The target is a bacterial RNA-binding protein: MWESIGSLVPKSVQKAGISKSISDAMVCEEFDKIAAHILGAAASKCRAVYLKDHTLWVAVLSNSVSSELKMYEQDILKALVERFGENHVSSLRFMI

The starting antibody Fv, with its heavy chain (HC) and light chain (LC) each numbered sequentially: VH: QVQLVQSGAEVKKPGASVKVSCKASGYDFYYQIFHWVRQAPGQGLEWMGRIFVVAGITKYAPRLQDRVTMTRDTSTSTVYMELSSLRSEDTAVYYCARQQSFSPNYWGQGTTVTVSS VL: DVVMTQSPLSLPVTLGQPASISCKSSQSLVDSNGNTYLNWFQQRPGQSPRRLIYWASELASGVPDRFSGSGSGTDFTLKISRVEAEDVGVYYCMQRKQVPFTFGQGTRLEIK

Backbone model:
Amino acid sequence: MWESIGSLVPKSVQKAGISKSISDAMVCEEFDKIAAHILGAAASKCRAVYLKDHTLWVAVLSNSVSSELKMYEQDILKALVERFGENHVSSLRFMI
Amino acid sequence: QVQLVQSGAEVKKPGASVKVSCKASGYDFYYQIFHWVRQAPGQGLEWMGRIFVVAGITKYAPRLQDRVTMTRDTSTSTVYMELSSLRSEDTAVYYCARQQSFSPNYWGQGTTVTVSS
Amino acid sequence: DVVMTQSPLSLPVTLGQPASISCKSSQSLVDSNGNTYLNWFQQRPGQSPRRLIYWASELASGVPDRFSGSGSGTDFTLKISRVEAEDVGVYYCMQRKQVPFTFGQGTRLEIK
Repeated sequence: MWESIGSLVPKSVQKAGISKSISDAMVCEEFDKIAAHILGAAASKCRAVYLKDHTLWVAVLSNSVSSELKMYEQDILKALVERFGENHVSSLRFMI
Repeated sequence: QVQLVQSGAEVKKPGASVKVSCKASGYDFYYQIFHWVRQAPGQGLEWMGRIFVVAGITKYAPRLQDRVTMTRDTSTSTVYMELSSLRSEDTAVYYCARQQSFSPNYWGQGTTVTVSS
Repeated sequence: DVVMTQSPLSLPVTLGQPASISCKSSQSLVDSNGNTYLNWFQQRPGQSPRRLIYWASELASGVPDRFSGSGSGTDFTLKISRVEAEDVGVYYCMQRKQVPFTFGQGTRLEIK
């Protein structure tokens, strides 16, 4: 039997600090999934880029996408904090 | 195709509660946003609130916030709207709608709730 | 609450002719970035609502291009360039700038 590689990221890797690059990528991916459902096709106009100093930086190419994401910013952040912990992600920033 | 299938019609007495379900087909239910909108007979549309399925975060119309509760069950891909302390003016068709691209876009078939008296 | 006022409330139109529906908000629907939080919905007889327009002027997917939206600030217009039989129904504007989201009272479009 085989398993999805993504589902096998262990808790010990996350705790060991080696997981920072992996966890940062997972935070970016989770943001992009959430944004895709809020924005539909317009999600092509934003992308989570990196996490620095507990801040997730999101590139945005459209004022309407920026405004929509800001409307849900608190909800998105709460969802990210619940999954990854506030010691990992604690704020969002949108770059145009 | 995304489909939203709502529970059947209900007849209730004043003071009772009603819980309407809205089952979504397809994957990615966890990341979706659902709105509830009602329409009294012969009248216009009234927004009741919304639920962001991720983390169960809700926002309600202030007129209803003391009586309305929106919940979800990710294992069954279902959102619920419960309205308590029913009055005759709560007689309406209740719609769930999934948000896509900035506003509600996919609507359920509606659930008629009749409050007798 | 933001009050949304539509006119006319009843709109008989000859098939093939243009139609225009007005919607006025009690407050500006424009945010500091210039985005306008107005939607238009169509409800055909016996059916659930259907989105036509979002961001005041953006046509929703699958909506014929004979529909268009315009306006900014507090004054908005939905236009149908040539009314077809399938356009019969009630049209609602909705603001999404602040909670609670609110609808206009509806404009009933009929073929005369």

Every structure and outcome here comes from comparing computed models, and nothing has been measured.

Trial 1 makes two swaps, HC I57V and LC N33L. HC I57, in CDR-H2, rests against target D75 and K78, while LC N33, in CDR-L1, hydrogen-bonds to target S67. The predicted binding outlook is positive, and this design becomes the template, the best so far, on which further swaps are made. Valine keeps the same partners. Leucine gives up the S67 bond but lies against target N63 and adds a backbone hydrogen bond there. That probably explains the gain, though neither swap is tested alone.

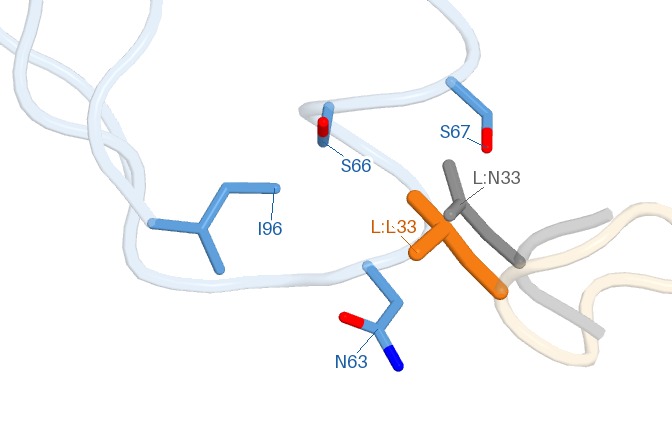
LC N33L near target N63, S66 and S67, with the old side chain gray, the new one orange and target residues blue. Dashes in these pictures mark polar contacts in a single prediction; the text goes by what most predictions agree on, which may be fewer bonds.

Trial 2 pairs HC Y31K with LC N35F. HC Y31, in CDR-H1, hydrogen-bonds to target E30 and lies along the helix bearing E30, K33, I34 and H37. LC N35 bonds to target S67 and the backbone of N63 and S64. Introduced into the template, the pair produces a large loss in predicted binding. No reliable bound arrangement emerges, so we can only infer that disturbing both hydrogen-bonding sites is too costly.

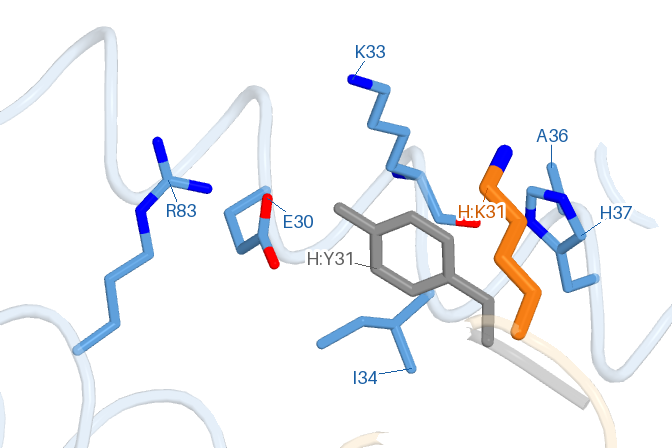
HC Y31K, laid onto the earlier design's pose, beside target E30, K33, I34 and H37.

Trial 3 tries HC Y31M and LC D31M, replacing side chains that hydrogen-bond to target E30 and S67, respectively. Modelled affinity stands far below that of the template. HC M31 still covers target K33, I34 and H37 but loses E30, and LC M31 only grazes S67. Methionine offers a greasy surface but little hydrogen bonding, which these sites appear to need.

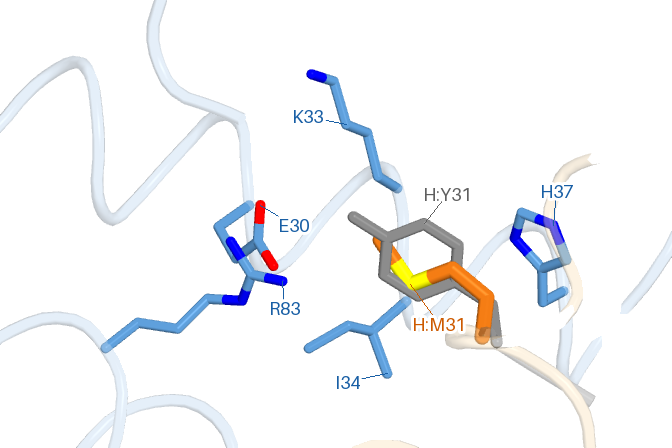
HC Y31M with target E30, K33, I34 and H37.

Trial 4 combines HC R50M, A55F and Q99F. In CDR-H2, HC R50 forms a salt bridge with target D75 and touches Y72, while HC A55 meets target A79. HC Q99, in CDR-H3, hydrogen-bonds to target E68 and Y72. Basically, these swaps push predicted binding downward. HC M50 and F55 retain the packing partners, but HC F99 finds no lasting contact. Lost polar pairings are the likely cost, even though HC K59 takes up a bridge to target D75.

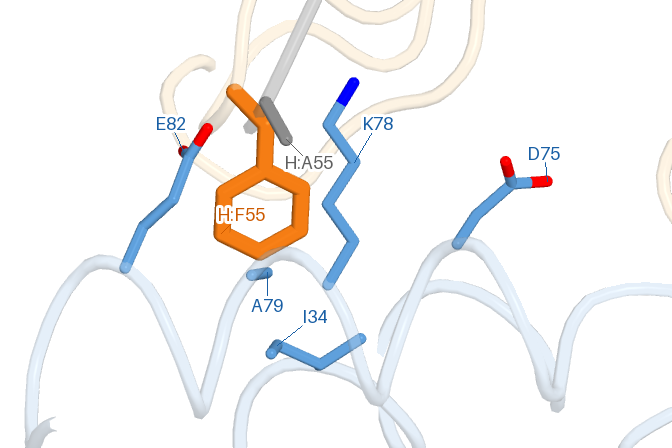
HC A55F with target K78, A79 and E82.

Trial 5 makes HC F52V and LC R96L. HC F52, in CDR-H2, nestles among target I34, I38, D75 and I76, and LC R96, in CDR-L3, forms a salt bridge with target E68. The computed binding call is greatly weakened relative to the template. The antibody cannot be placed with confidence. Shrinking a hydrophobic anchor and removing a charge pair could each contribute.

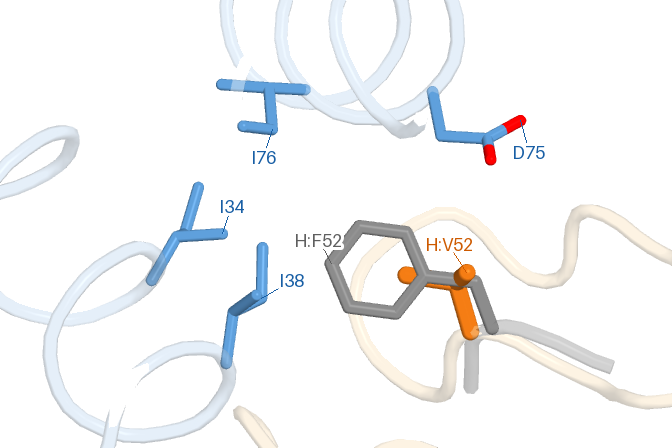
HC F52V with target I34, I38, D75 and I76.

Trial 6 brings HC D28N, at a CDR-H1 position touching target H37, and LC R96K, at the bridge to target E68. Modelled against the target, this variant shows a loss in affinity. Yet asparagine still touches H37, and lysine keeps the bridge while adding a hydrogen bond to target Y72. The contacts do not explain this result.

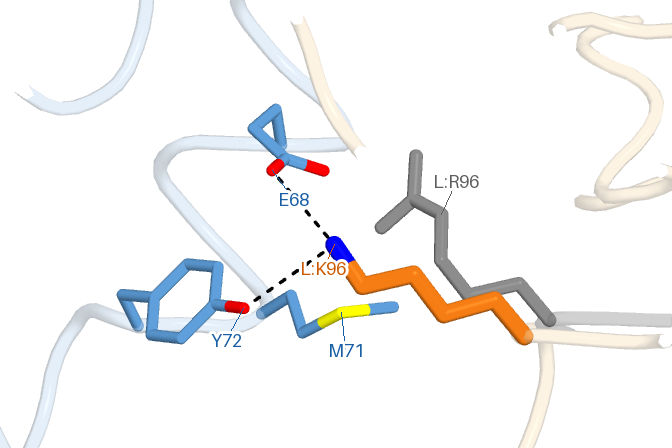
LC R96K with target E68, M71 and Y72.

Trial 7 changes neighbours in CDR-H3 with HC S101Y and F102Y. The serine skims target I38, L39 and G40, and the phenylalanine lies against target L39, A42 and E68. The predicted binding outlook is about neutral, so the template stays. HC Y101 settles onto target L39 and G40, while HC Y102 keeps L39 and E68 but loses A42. Packing gained and lost may simply cancel.

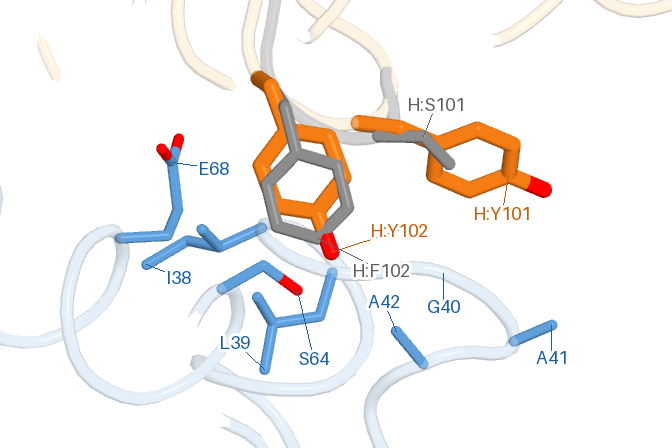
HC S101Y and F102Y with target L39, G40, A42 and E68.

Trial 8 makes HC Y31K, F52P and Q99R. The two rings cover the target helix around I34, and the glutamine bonds to target E68 and Y72. In the template, these swaps produce a large loss in expected binding. Lysine retains only target H37, and proline only D75. Arginine gains a salt bridge to target E68 and a bond to the I38 backbone, apparently too little to repay the missing aromatic packing.

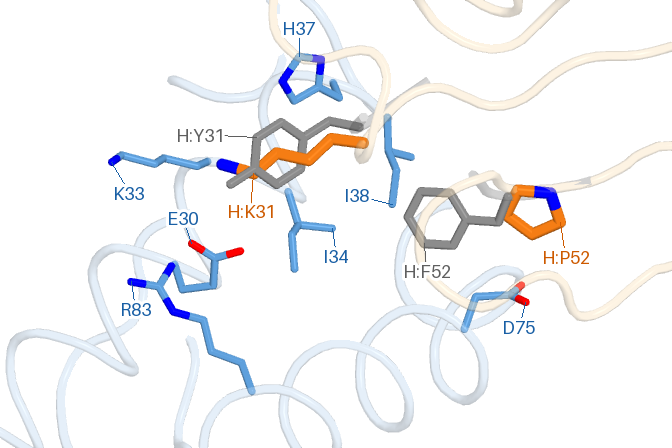
HC Y31K and F52P with target E30, I34, H37, I38 and D75.

Trial 9 tries HC A55Y and V57R, where alanine touches target A79 and valine touches D75 and K78. Predicted affinity stands below the template's. Tyrosine shifts to target K78, and arginine bonds to Q74 and bridges to D75. However, HC R50 loses target Y72, and HC F52 loses I34. The bulkier side chains may win their own contacts by unseating their neighbours.

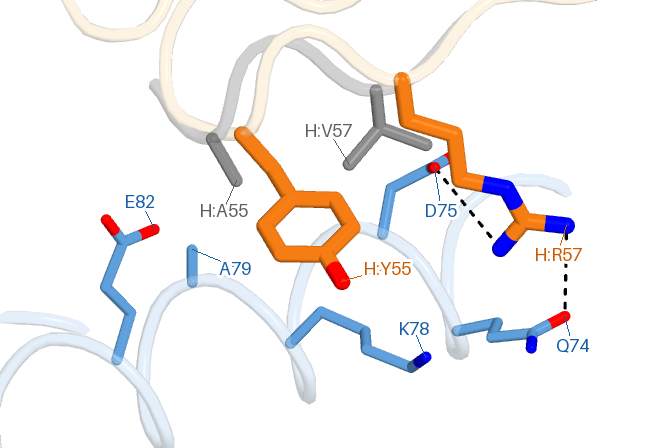
HC A55Y and V57R with target Q74, D75, K78 and A79.

Trial 10 pairs HC F52M, in the patch around target I34, I38 and I76, with LC L33E, which replaces the leucine against target N63. In short, the pair pushes computed binding downward. Methionine holds target I34 and D75 but misses I38 and I76, and glutamate touches N63 without the backbone hydrogen bond. A flexible chain probably fills this patch less well than a ring, although the LC swap may share the blame.

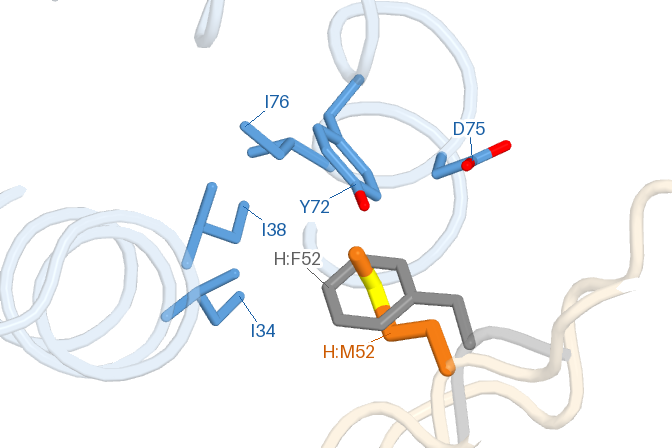
HC F52M with target I34, I38, D75 and I76.

Trial 11 combines HC F52D, HC A55K and LC L33Q, at positions facing the target's isoleucine patch, A79 and N63, respectively. The call on predicted binding is much weaker than for the template. There is no trustworthy complex to inspect. Burying a carboxylate among isoleucines is a plausible cause, but the three swaps cannot be separated.

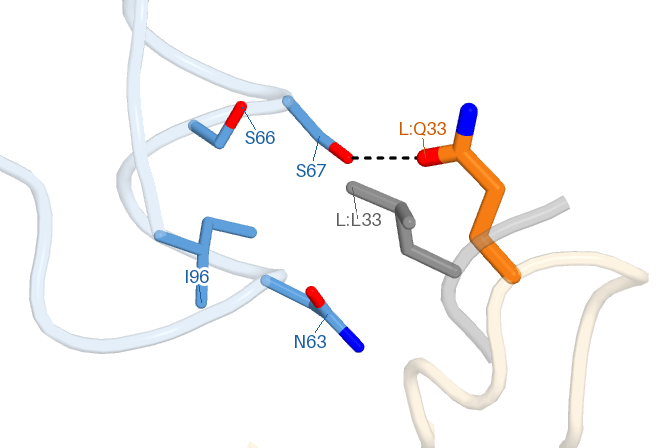
LC L33Q with target N63, S66 and S67.

Trial 12 makes HC Y31N, HC F102I and LC L33R. The tyrosine lies along the target helix from E30 to H37, the phenylalanine meets L39, A42 and E68, and the leucine meets N63. Against the target, this variant shows a large computed loss in affinity. Its placement is uncertain too. Removing two interface rings at once likely takes away too much packing surface.

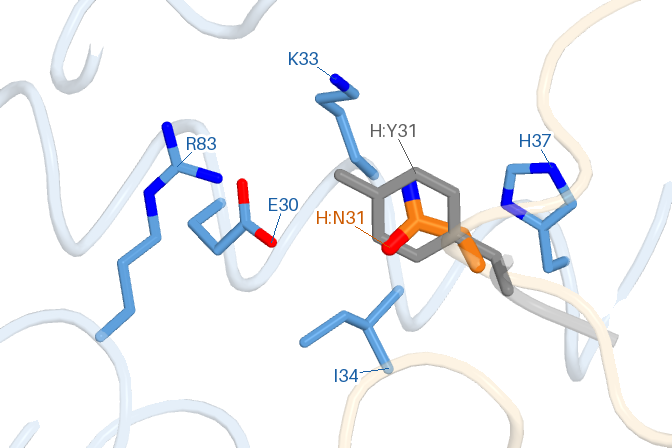
HC Y31N with target E30, K33, I34 and H37.

Trial 13 tries LC N35S, Y37F and F101Y. In CDR-L1, LC N35 bonds to target N63, S64 and S67, and LC Y37 leans on target M71. LC F101, in CDR-L3, has no stable partner. The modelled binding outlook is positive, and all three swaps enter the template. Serine keeps the bond to target S67, LC F37 covers both S67 and M71, and LC Y101 just brushes M71. Elsewhere, LC W55 replaces HC Q99 in bonding to target E68, and LC L33 gains target S66 while losing its backbone bond to N63. Trimming two side chains may let CDR-L1 fit this helix better.

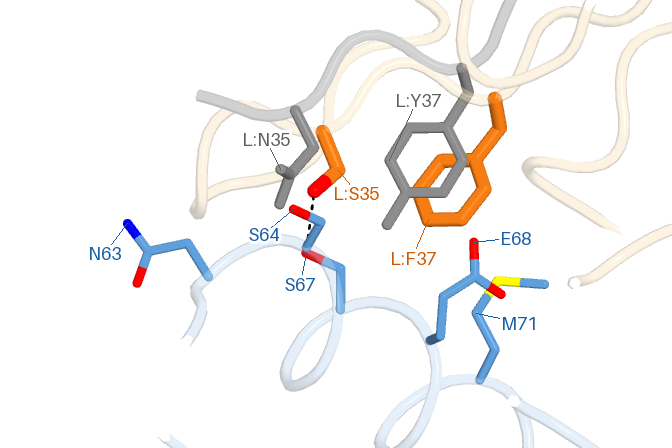
LC N35S and Y37F with target N63, S64, S67 and M71.

Trial 14 combines HC Y31Q, Q99F and F102R. The tyrosine bonds to target E30, the glutamine now bonds only to Y72, and the phenylalanine rests on L39 and E68. Introduced into the new template, the swaps produce a steep loss in predicted binding. HC Q31 keeps target K33, I34 and H37 but loses E30, and HC F99 makes no persistent contact. HC R102 touches target A42 but sits near the positive K45. Missing hydrogen bonds and charge repulsion probably add up.

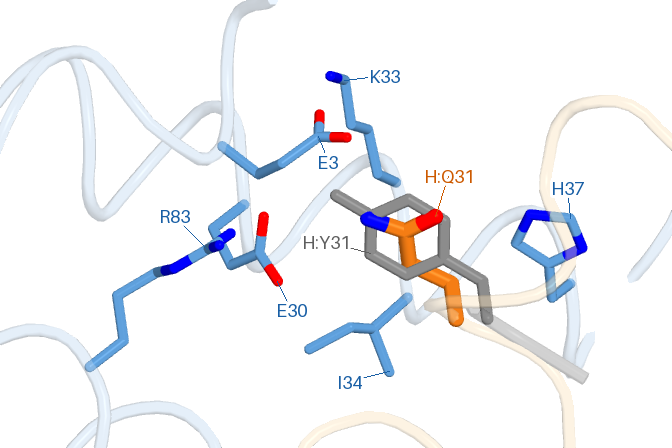
HC Y31Q with target E30, K33, I34 and H37.

Trial 15 makes HC F52V, V54I and S101W. The phenylalanine contacts target I34, I38 and D75, the valine contacts A79, and the serine lightly meets I38 through G40. Expected affinity falls below that of the template. HC V52 keeps only target D75, while HC I54 reaches I34 and HC W101 spreads over L39, G40 and A41. These additions may partly offset the missing ring, but the milder loss than in trial 5 could also reflect keeping LC R96, or the newer template.

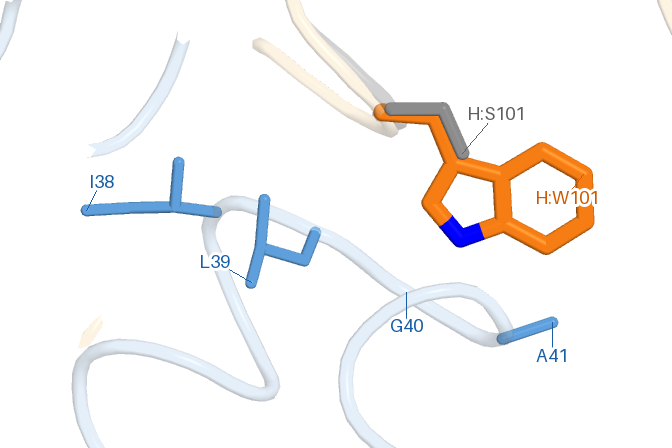
HC S101W with target I38, L39, G40 and A41.

Trial 16 pairs LC D31L with LC R96K, changing the residues that hydrogen-bond to target S67 and bridge to E68. Basically, this pushes modelled binding downward. Leucine touches S67 without bonding, while lysine keeps the bridge and also reaches target M71 and Y72. The lost hydrogen bond may matter. Lysine also appears in trial 6, so arginine's broad, flat head may offer something beyond charge.

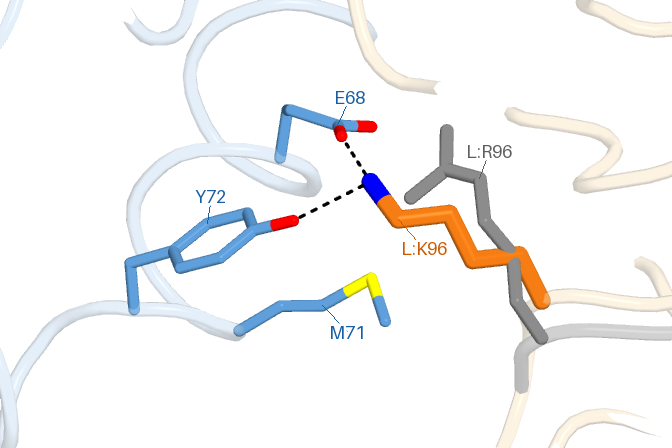
LC R96K beside target E68, M71 and Y72.

Trial 17 alters CDR-H1 with HC Y30W, Q32S and I33E. The tyrosine and glutamine only graze target E30 and H37, respectively, and the isoleucine rests on target Y72. The computed binding call is improved, and this variant becomes the template. HC E33 keeps the packing on target Y72 and adds a hydrogen bond to it. HC W30 remains marginal, and HC S32 has no regular partner. A carboxylate suits a tyrosine hydroxyl, making that bond a plausible contributor, but HC A55 also gains a backbone bond to target K78, and no swap is isolated.

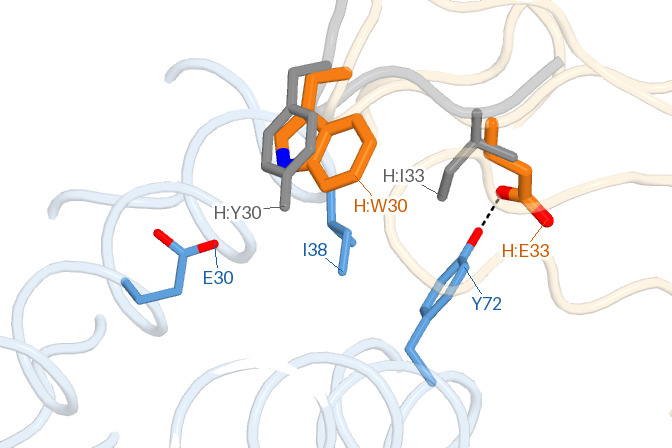
HC I33E and Y30W with target E30, I38 and Y72.

Trial 18 tries HC E33I, HC V57I and LC K97R. The glutamate bonds to target Y72, the valine touches D75 and K78, and the lysine, in CDR-L3, has no consistent contact. Modelled against the target, the variant shows a loss in affinity. HC I33 packs against target Y72 without the hydrogen bond, HC I57 keeps the same partners, and LC R97 stays unengaged. The bonds from HC A55 to target K78 and from HC Q100 to target H37 also disappear. This supports a role for HC E33 without proving it.

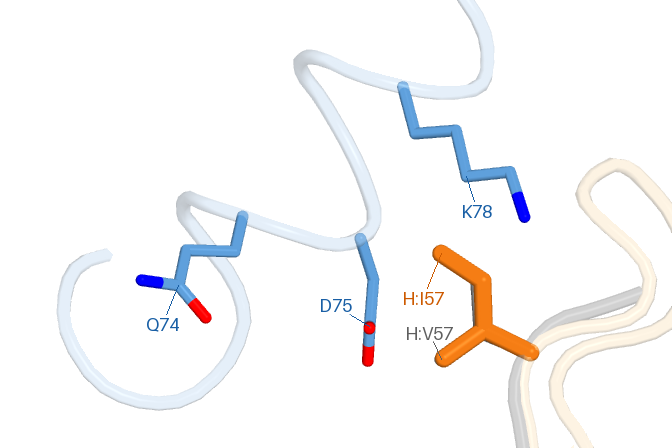
HC V57I with target Q74, D75 and K78.

The best design overall comes from trial 17 and is predicted to bind far better than the start. It carries HC Y30W, Q32S, I33E and I57V, together with LC N33L, N35S, Y37F and F101Y.

Its sequence: VH: QVQLVQSGAEVKKPGASVKVSCKASGYDFWYSEFHWVRQAPGQGLEWMGRIFVVAGVTKYAPRLQDRVTMTRDTSTSTVYMELSSLRSEDTAVYYCARQQSFSPNYWGQGTTVTVSS VL: DVVMTQSPLSLPVTLGQPASISCKSSQSLVDSLGSTFLNWFQQRPGQSPRRLIYWASELASGVPDRFSGSGSGTDFTLKISRVEAEDVGVYYCMQRKQVPYTFGQGTRLEIK

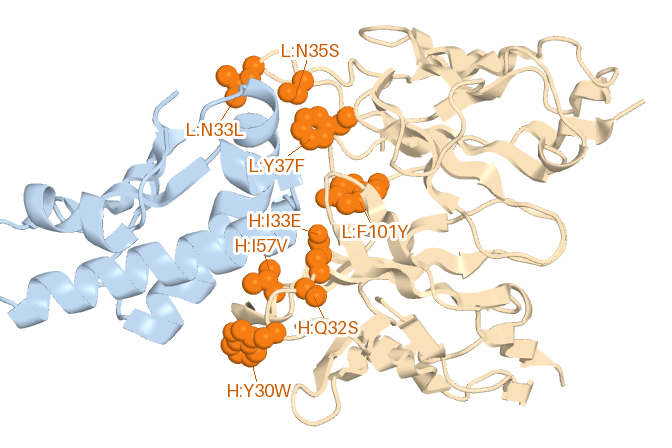
The whole final complex, with the target pale blue, the binder pale orange and side chains that differ from the start as orange spheres.

For this target, the predictions favor aromatic anchors surrounded by well-matched polar groups. Tyrosine at HC 31 covers the target helix from E30 to H37 and bonds to E30. Phenylalanine at HC 52 covers target I34 and I38, and a ring at HC 102 meets target L39 and E68. Arginines at HC 50 and LC 96 answer the target's acidic D75 and E68, while HC E33 and Q99 hydrogen-bond to target Y72.

Around that core, the models favor modest side chains. LC D31 and S35 bond to target S67, with LC L33 and F37 supplying hydrophobic packing at target S66 and M71. HC A55 and V57 fit against the target helix from D75 to A79.

The predictions argue against removing the anchor rings, trading polar partners for greasy side chains, crowding HC 55 and 57, using lysine at LC 96, or placing positive charge near target K45. Because every trial changes several residues, these preferences are inferences from combinations of swaps.